# Mutations in an antibody Fv against a Duganella DUF3006 protein

The target is a DUF3006 domain-containing protein from Duganella.

Target sequence: MKMTIVTDDQGEILGAIPGDTVPEHVILKEFQSHVVDVADDTGAITDGEQLKKRLQEALQAQHGKQ

Starting Fv, numbered sequentially along each chain: VH: EVQLVQSGAEVKKPGASVKVSCKASGYTFRLYLIHWVRQAPGQGLEWIGGIFPTKGKAFYRRKFQGRVTMTADTSTSTVYMELSSLRSEDTAVYYCARVDENHLTVFAYWGQGTLVTVSS VL: DVQVTQSPSSLSASVGDRVTITCRSSQSLTDDDGRNYLSWYLHKPGKAPQLLIYEASNRASGVPDRFSGSGSGTDFTLTISSLQPEDFATYYCQQSYSDPLTFGQGTKVEIK

Predicted structure:
Amino acid sequence: MKMTIVTDDQGEILGAIPGDTVPEHVILKEFQSHVVDVADDTGAITDGEQLKKRLQEALQAQHGKQ
Amino acid sequence: EVQLVQSGAEVKKPGASVKVSCKASGYTFRLYLIHWVRQAPGQGLEWIGGIFPTKGKAFYRRKFQGRVTMTADTSTSTVYMELSSLRSEDTAVYYCARVDENHLTVFAYWGQGTLVTVSS
Amino acid sequence: DVQVTQSPSSLSASVGDRVTITCRSSQSLTDDDGRNYLSWYLHKPGKAPQLLIYEASNRASGVPDRFSGSGSGTDFTLTISSLQPEDFATYYCQQSYSDPLTFGQGTKVEIK
Repeated sequence: MKMTIVTDDQGEILGAIPGDTVPEHVILKEFQSHVVDVADDTGAITDGEQLKKRLQEALQAQHGKQ
Repeated sequence: EVQLVQSGAEVKKPGASVKVSCKASGYTFRLYLIHWVRQAPGQGLEWIGGIFPTKGKAFYRRKFQGRVTMTADTSTSTVYMELSSLRSEDTAVYYCARVDENHLTVFAYWGQGTLVTVSS
Repeated sequence: DVQVTQSPSSLSASVGDRVTITCRSSQSLTDDDGRNYLSWYLHKPGKAPQLLIYEASNRASGVPDRFSGSGSGTDFTLTISSLQPEDFATYYCQQSYSDPLTFGQGTKVEIK
């Protein structure tokens, strides 16, 4: 599934929402958005550490695609 | 279906605080931003700020910075907006709104509104 | 702050008329990929606002096809191709290109 991950300028994950078309510059200039591919069960993860790890891995995979 | 149900109308004196609740249902609460928008009598819509329920990270329009606090309670699927140091110009209907899928700033679902009246 | 200004501020029209409302921005709302950060809302007294159009031209789910949006850069329009009795309302454009998010002053549409 696609997710949009929002980070600060240090790469700290602030939030995530489902979807693939979120414009990154429409929030405060300190925030960035990244559209990533994640496993389809990511939205069902209740463990905060497991969710954070999955989102961090997806972010790193996207940077490698640049 | 997505629903946002807000707390009832409030009457406050200048200098007081108000806390408005917005209870969400019909979707996965922590995966969509909630924003707050108000409308003063005879005025247009004014954006106040928003919150990522994922970690409770809030962000505010600069003019409200220092007077507004937004929080989220994932156990009750409820967001709160508290506005302090109230003035008569804060009299307005306050709306919570959930973003559309794929968006951070497109308001697809709205609460019914909460009238806050500030009078001496 | 980015200012968005609507024209007209109010209008009266008959059922079946074509209605056009404009929204002009003080800065371009179009990004380098051609995406337009403009939405349109309908607001009736005593009701919550309702999303009509996002990204300038996309109808929200459940919105009748008589509503259409167009434009880019600084100039945007909302068109109602055949006005219905339920369409009397105040219409707002909203820019989401830049912080803070801002709304137009509104256009009140009255049915004769």

All structures and binding outcomes here are computer predictions of the interface, not measurements.

## Round 1: light Y97R

Does the Fv bind the target better with light Y97R, in CDR-L3?

Prediction: No, worse. Light Y97 rests against target H25, and losing that ring contact may be the cost. The arginine variant cannot be placed reliably, so its contacts are unknown. The starting Fv remains the working design.

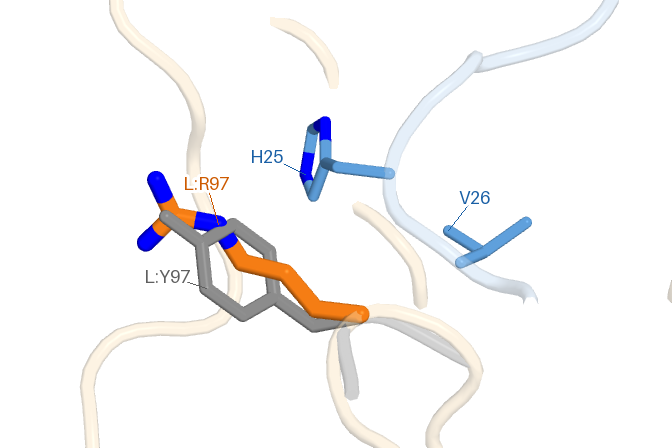
Light Y97R is overlaid on the earlier pose, with the old side chain gray, the new one orange, and target H25 and V26 blue. In every panel, a dashed line is a polar contact in that particular model; the description keeps to bonds found in a majority of the models.

## Round 2: heavy T54L

Is heavy T54L, in CDR-H2, affinity-enhancing, affinity-reducing or neutral?

Prediction: Affinity-enhancing. Threonine touches target G15, while leucine keeps that contact and also reaches target K52. The longer, nonpolar side chain probably buries more surface against the lysine's hydrocarbon stem. T54L joins the working design.

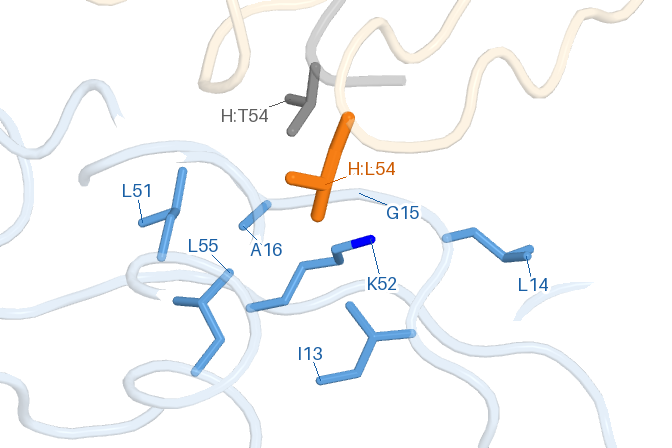
Heavy T54L is shown with target G15, L51, K52 and their neighbours.

## Round 3: heavy D100M

In which direction does heavy D100M, in CDR-H3, push binding?

Prediction: Nowhere much. Neither aspartate nor methionine holds a lasting contact with the target, which may be why removing the charge matters so little. The working design keeps D100.

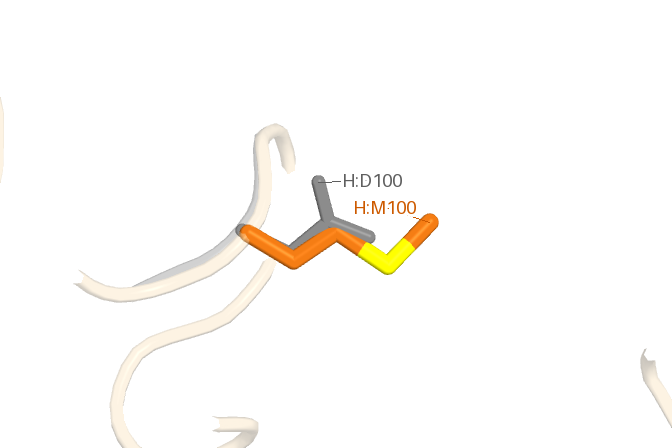
Heavy D100M is shown with no target residue near enough to draw.

## Round 4: heavy K55S

Is heavy K55S, in CDR-H2, expected to increase affinity?

Prediction: Yes, an increase is expected. Lysine forms a salt bridge with target E12, hydrogen-bonds to the target I13 backbone, and touches target L14 and K52. Serine instead bonds to the target L14 backbone through both its own backbone and its hydroxyl. This close pairing, perhaps with less repulsion from target K52, seems to outweigh the lost salt bridge. K55S is carried forward.

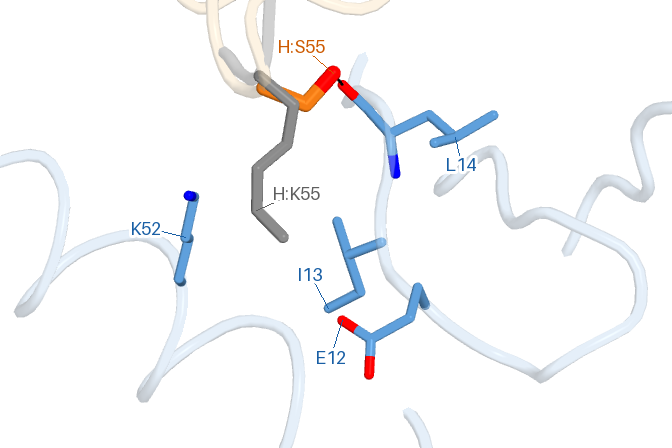
Heavy K55S is shown with target E12, I13, L14 and K52.

## Round 5: heavy S55W

How does heavy S55W compare with the working design in affinity?

Prediction: It falls far short. Tryptophan lies against target I13, L14 and K52 but loses the hydrogen bonds to L14. Heavy T28 and R30 also lose their bonds to target G43 and T46, though R30 finds target I45. The bulky ring appears to disturb the fit beyond its own loop. S55 stays.

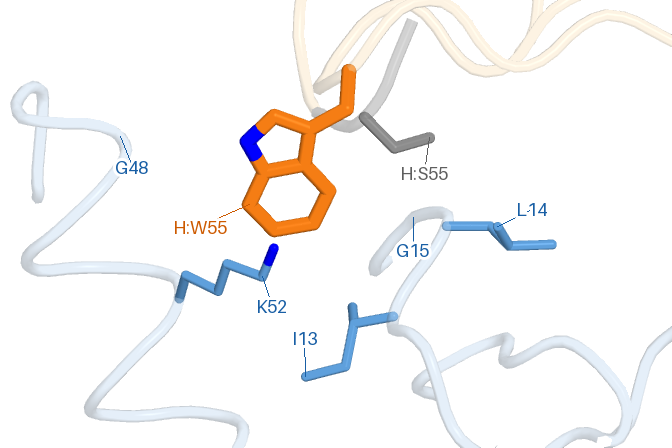
Heavy S55W is shown with target I13, L14, G15, G48 and K52.

## Round 6: heavy T28M

Does the Fv bind better with heavy T28M, in CDR-H1?

Prediction: No, about the same. Threonine touches target G43 and hydrogen-bonds to its backbone, whereas methionine leans on target A44 and T46. The new packing plausibly offsets the lost bond. The mutation is not kept.

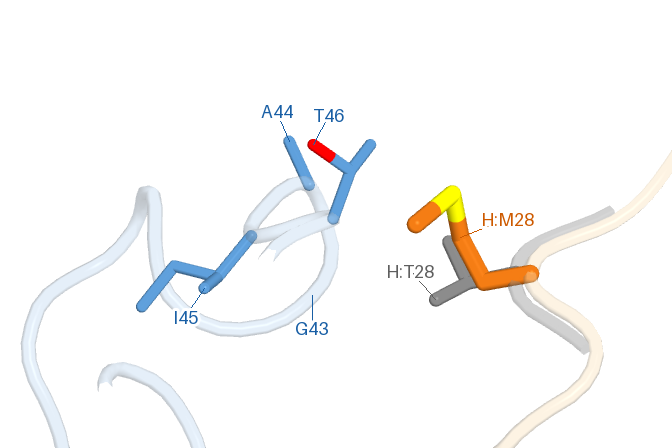
Heavy T28M is shown beside target G43 through T46.

## Round 7: heavy H103V

Does heavy H103V, in CDR-H3, count as affinity-enhancing, affinity-reducing or neutral?

Prediction: Affinity-reducing. Histidine only grazes target I17, T21 and V22, and valine only grazes target T21 and E24. The cost may be indirect: neighbouring heavy N102 loses its hydrogen bonds to the target backbone at P18 and D20, bonding to target T21 instead. H103 stays.

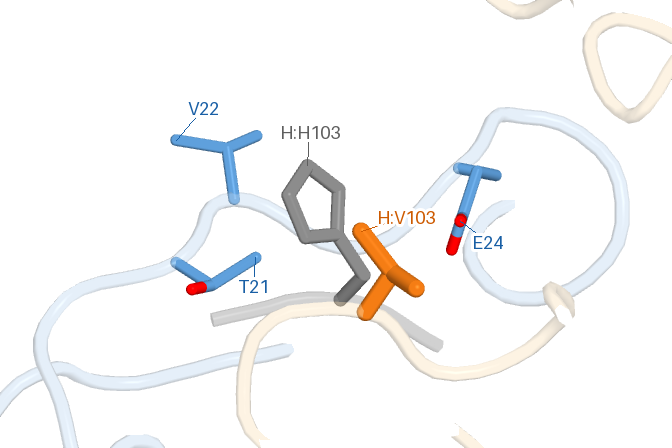
Heavy H103V is shown with target T21, V22 and E24.

## Round 8: heavy S55D

Which way does heavy S55D move binding?

Prediction: Sharply downward. Aspartate keeps the backbone pairing with target L14 and gains a salt bridge with target K52. However, it loses the hydroxyl's bond and puts a negative charge near target E12. Repulsion and the lost bond probably outweigh the gain. The working design keeps serine.

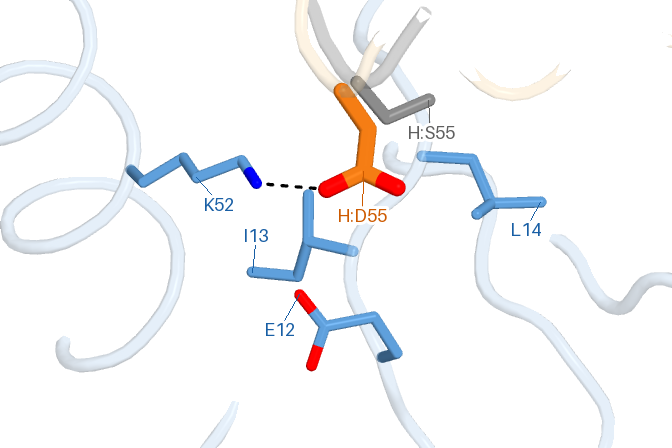
Heavy S55D is shown with target E12, I13, L14 and K52.

## Round 9: heavy R30L

Should heavy R30L, in CDR-H1, be expected to raise affinity?

Prediction: Yes, a rise is expected. Arginine hydrogen-bonds to the target T46 backbone and touches target G48 and L51. Leucine gives up that bond and nestles against target T46 and L51, while heavy Y32 gains a backbone pairing with target A16. A compact hydrophobic side chain may let the loop settle against the target's strand. R30L enters the working design.

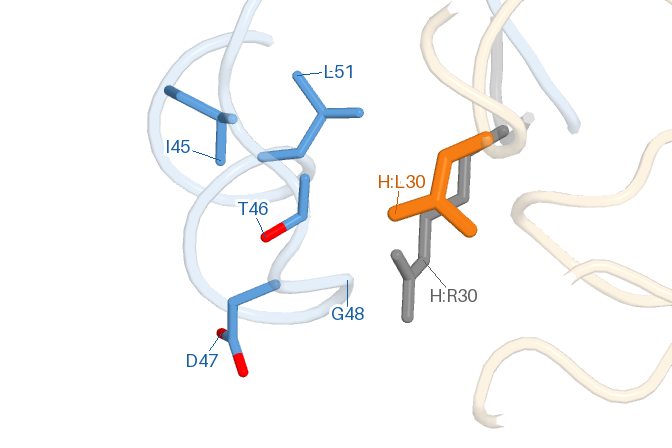
Heavy R30L is shown with target I45 through G48 and L51.

## Round 10: heavy F52G

How does the affinity of heavy F52G, in CDR-H2, compare with the working design's?

Prediction: It is far lower. Phenylalanine fills a largely nonpolar patch formed by target V6, L14, G15 and F31, while glycine scarcely reaches L14. The backbone pairings of heavy Y32 and S55 also disappear. New contacts, including a salt bridge from heavy K57 to target D8, apparently cannot compensate. F52 stays.

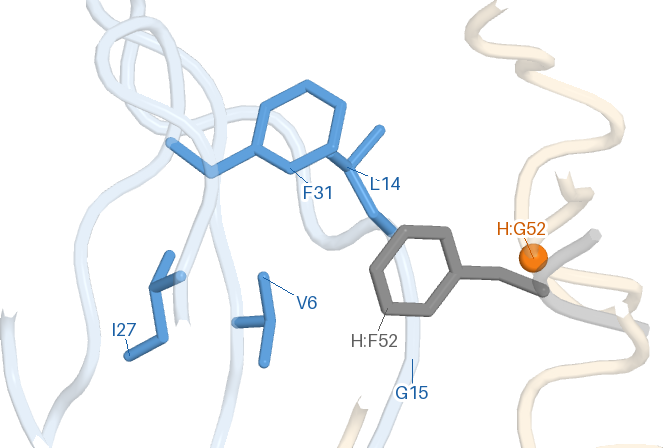
Heavy F52G is shown with target V6, L14, G15, I27 and F31.

## Round 11: light Y37M

Does light Y37M, in CDR-L1, make the Fv bind better?

Prediction: No, about the same. Tyrosine contacts target P23 and H25, and methionine retains only P23. Elsewhere, target I27 trades heavy L104 for heavy W47 and light D99 and L101, so gains and losses may cancel. The mutation is set aside.

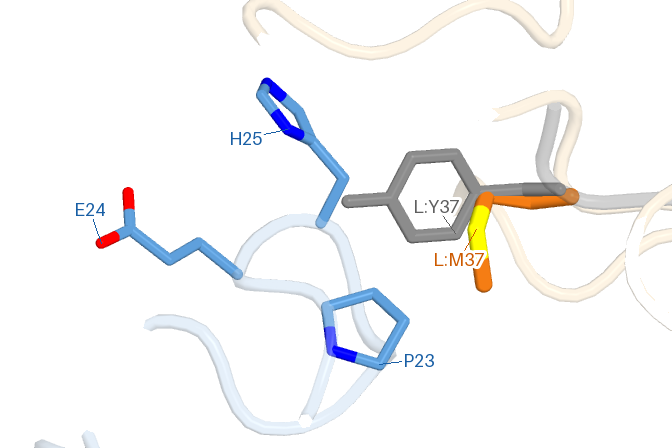
Light Y37M is shown with target P23, E24 and H25.

## Round 12: heavy S55N

Is heavy S55N best classed as affinity-enhancing, affinity-reducing or neutral?

Prediction: Affinity-reducing. Asparagine still touches target L14 but replaces serine's hydrogen bonds there with a bond to the target I13 backbone. Heavy Y32 also loses its pairing with target A16. Even this modestly larger polar group seems to fit less well. S55 is retained.

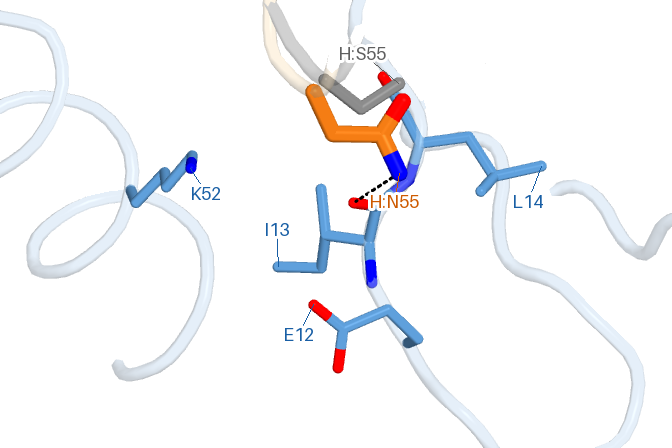
Heavy S55N is shown with target E12, I13, L14 and K52.

## Round 13: light S98G

In which direction does light S98G, in CDR-L3, shift binding?

Prediction: It stays roughly put. Serine has no persistent target contact, and glycine merely brushes target V26 and I27. Heavy L104 loses packing while light Y37 and L101 gain some, possibly an even trade. The working design is unchanged.

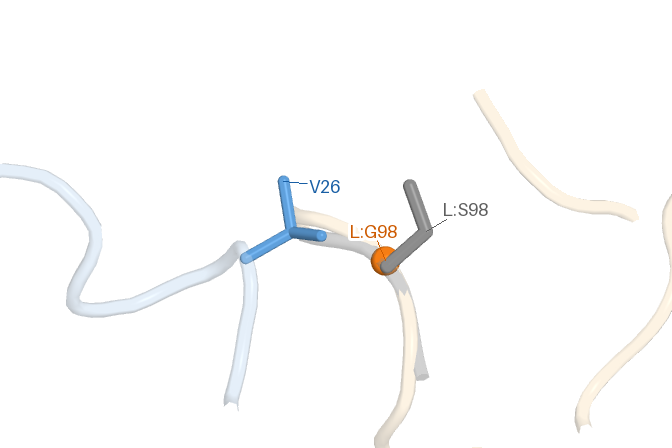
Light S98G is shown near target V26.

## Round 14: light L101I

Is an affinity increase expected from light L101I, in CDR-L3?

Prediction: No, little change is expected. Isoleucine sits against target V26, which leucine only skims, but heavy L104 shifts from target V6 and V22 to T21. The swap seems only to redistribute packing, and it is not adopted.

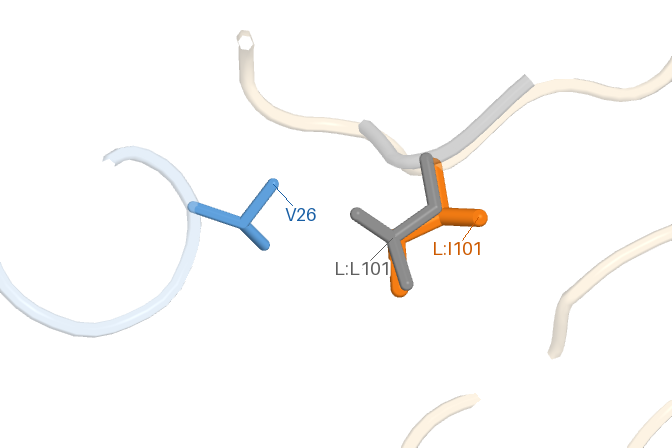
Light L101I is shown beside target V26.

## Round 15: heavy E101L

How does heavy E101L, in CDR-H3, compare with the working design?

Prediction: It matches it closely. Glutamate makes only glancing contact with target I17 and P18, as leucine does with P18. The position probably lies too far out to reward a hydrophobic side chain. E101 stays.

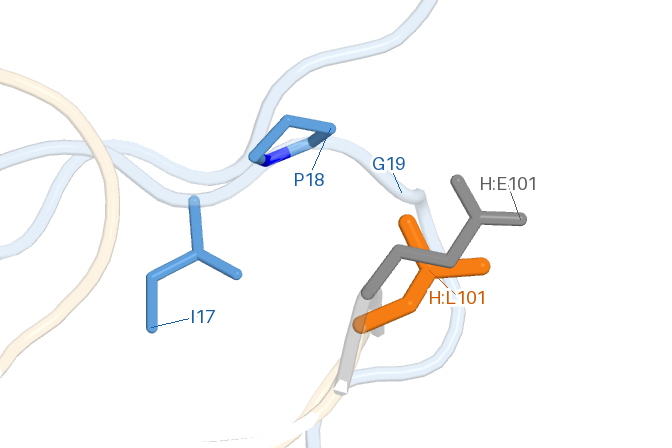
Heavy E101L is shown with target I17, P18 and G19.

## Round 16: heavy Y32V

Does the Fv bind better with heavy Y32V, in CDR-H1?

Prediction: No, about the same. Valine preserves the backbone pairing with target A16 and the contact with target I17. It loses target P18, which heavy E101 picks up. The backbone may matter more here than the ring. Y32 is retained.

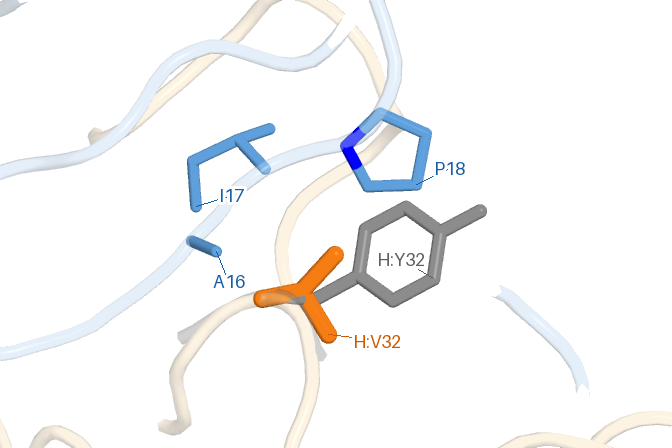
Heavy Y32V is shown with target A16, I17 and P18.

## Heavy R30L, T54L and K55S together

The best design of the series carries these three mutations. It is predicted to bind far better than the starting Fv, and its interface is modelled with confidence.

Final sequence: VH: EVQLVQSGAEVKKPGASVKVSCKASGYTFLLYLIHWVRQAPGQGLEWIGGIFPLSGKAFYRRKFQGRVTMTADTSTSTVYMELSSLRSEDTAVYYCARVDENHLTVFAYWGQGTLVTVSS VL: DVQVTQSPSSLSASVGDRVTITCRSSQSLTDDDGRNYLSWYLHKPGKAPQLLIYEASNRASGVPDRFSGSGSGTDFTLTISSLQPEDFATYYCQQSYSDPLTFGQGTKVEIK

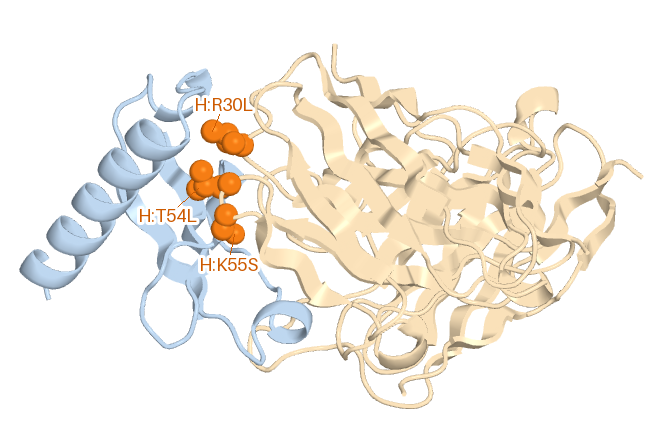
The final complex shows the target in pale blue and the Fv in pale orange, with heavy L30, L54 and S55 as orange spheres.

## What this target wants from a binder

The predictions favor hydrogen bonds along the target's backbone, surrounded by nonpolar packing. Heavy S55, Y32 and N102 pair with target L14, A16 and P18, respectively. Heavy 55 does best with small, neutral serine, ahead of lysine, asparagine, aspartate and tryptophan. Heavy 32 accepts either tyrosine or valine.

For packing, the predictions favor phenylalanine at heavy 52 against target V6, L14 and F31, and leucines at heavy 30 and 54 against the helix bearing target L51. Heavy L31, L33 and L104 add modelled hydrophobic contacts, though no round tests them directly.

Changes at heavy 28, 100 and 101 and light 37, 98 and 101 bring no predicted gain. The predictions argue against adding bulk or charge at heavy 55, removing the ring at heavy 52, replacing heavy H103 with valine, or putting arginine in place of light Y97 beside target H25.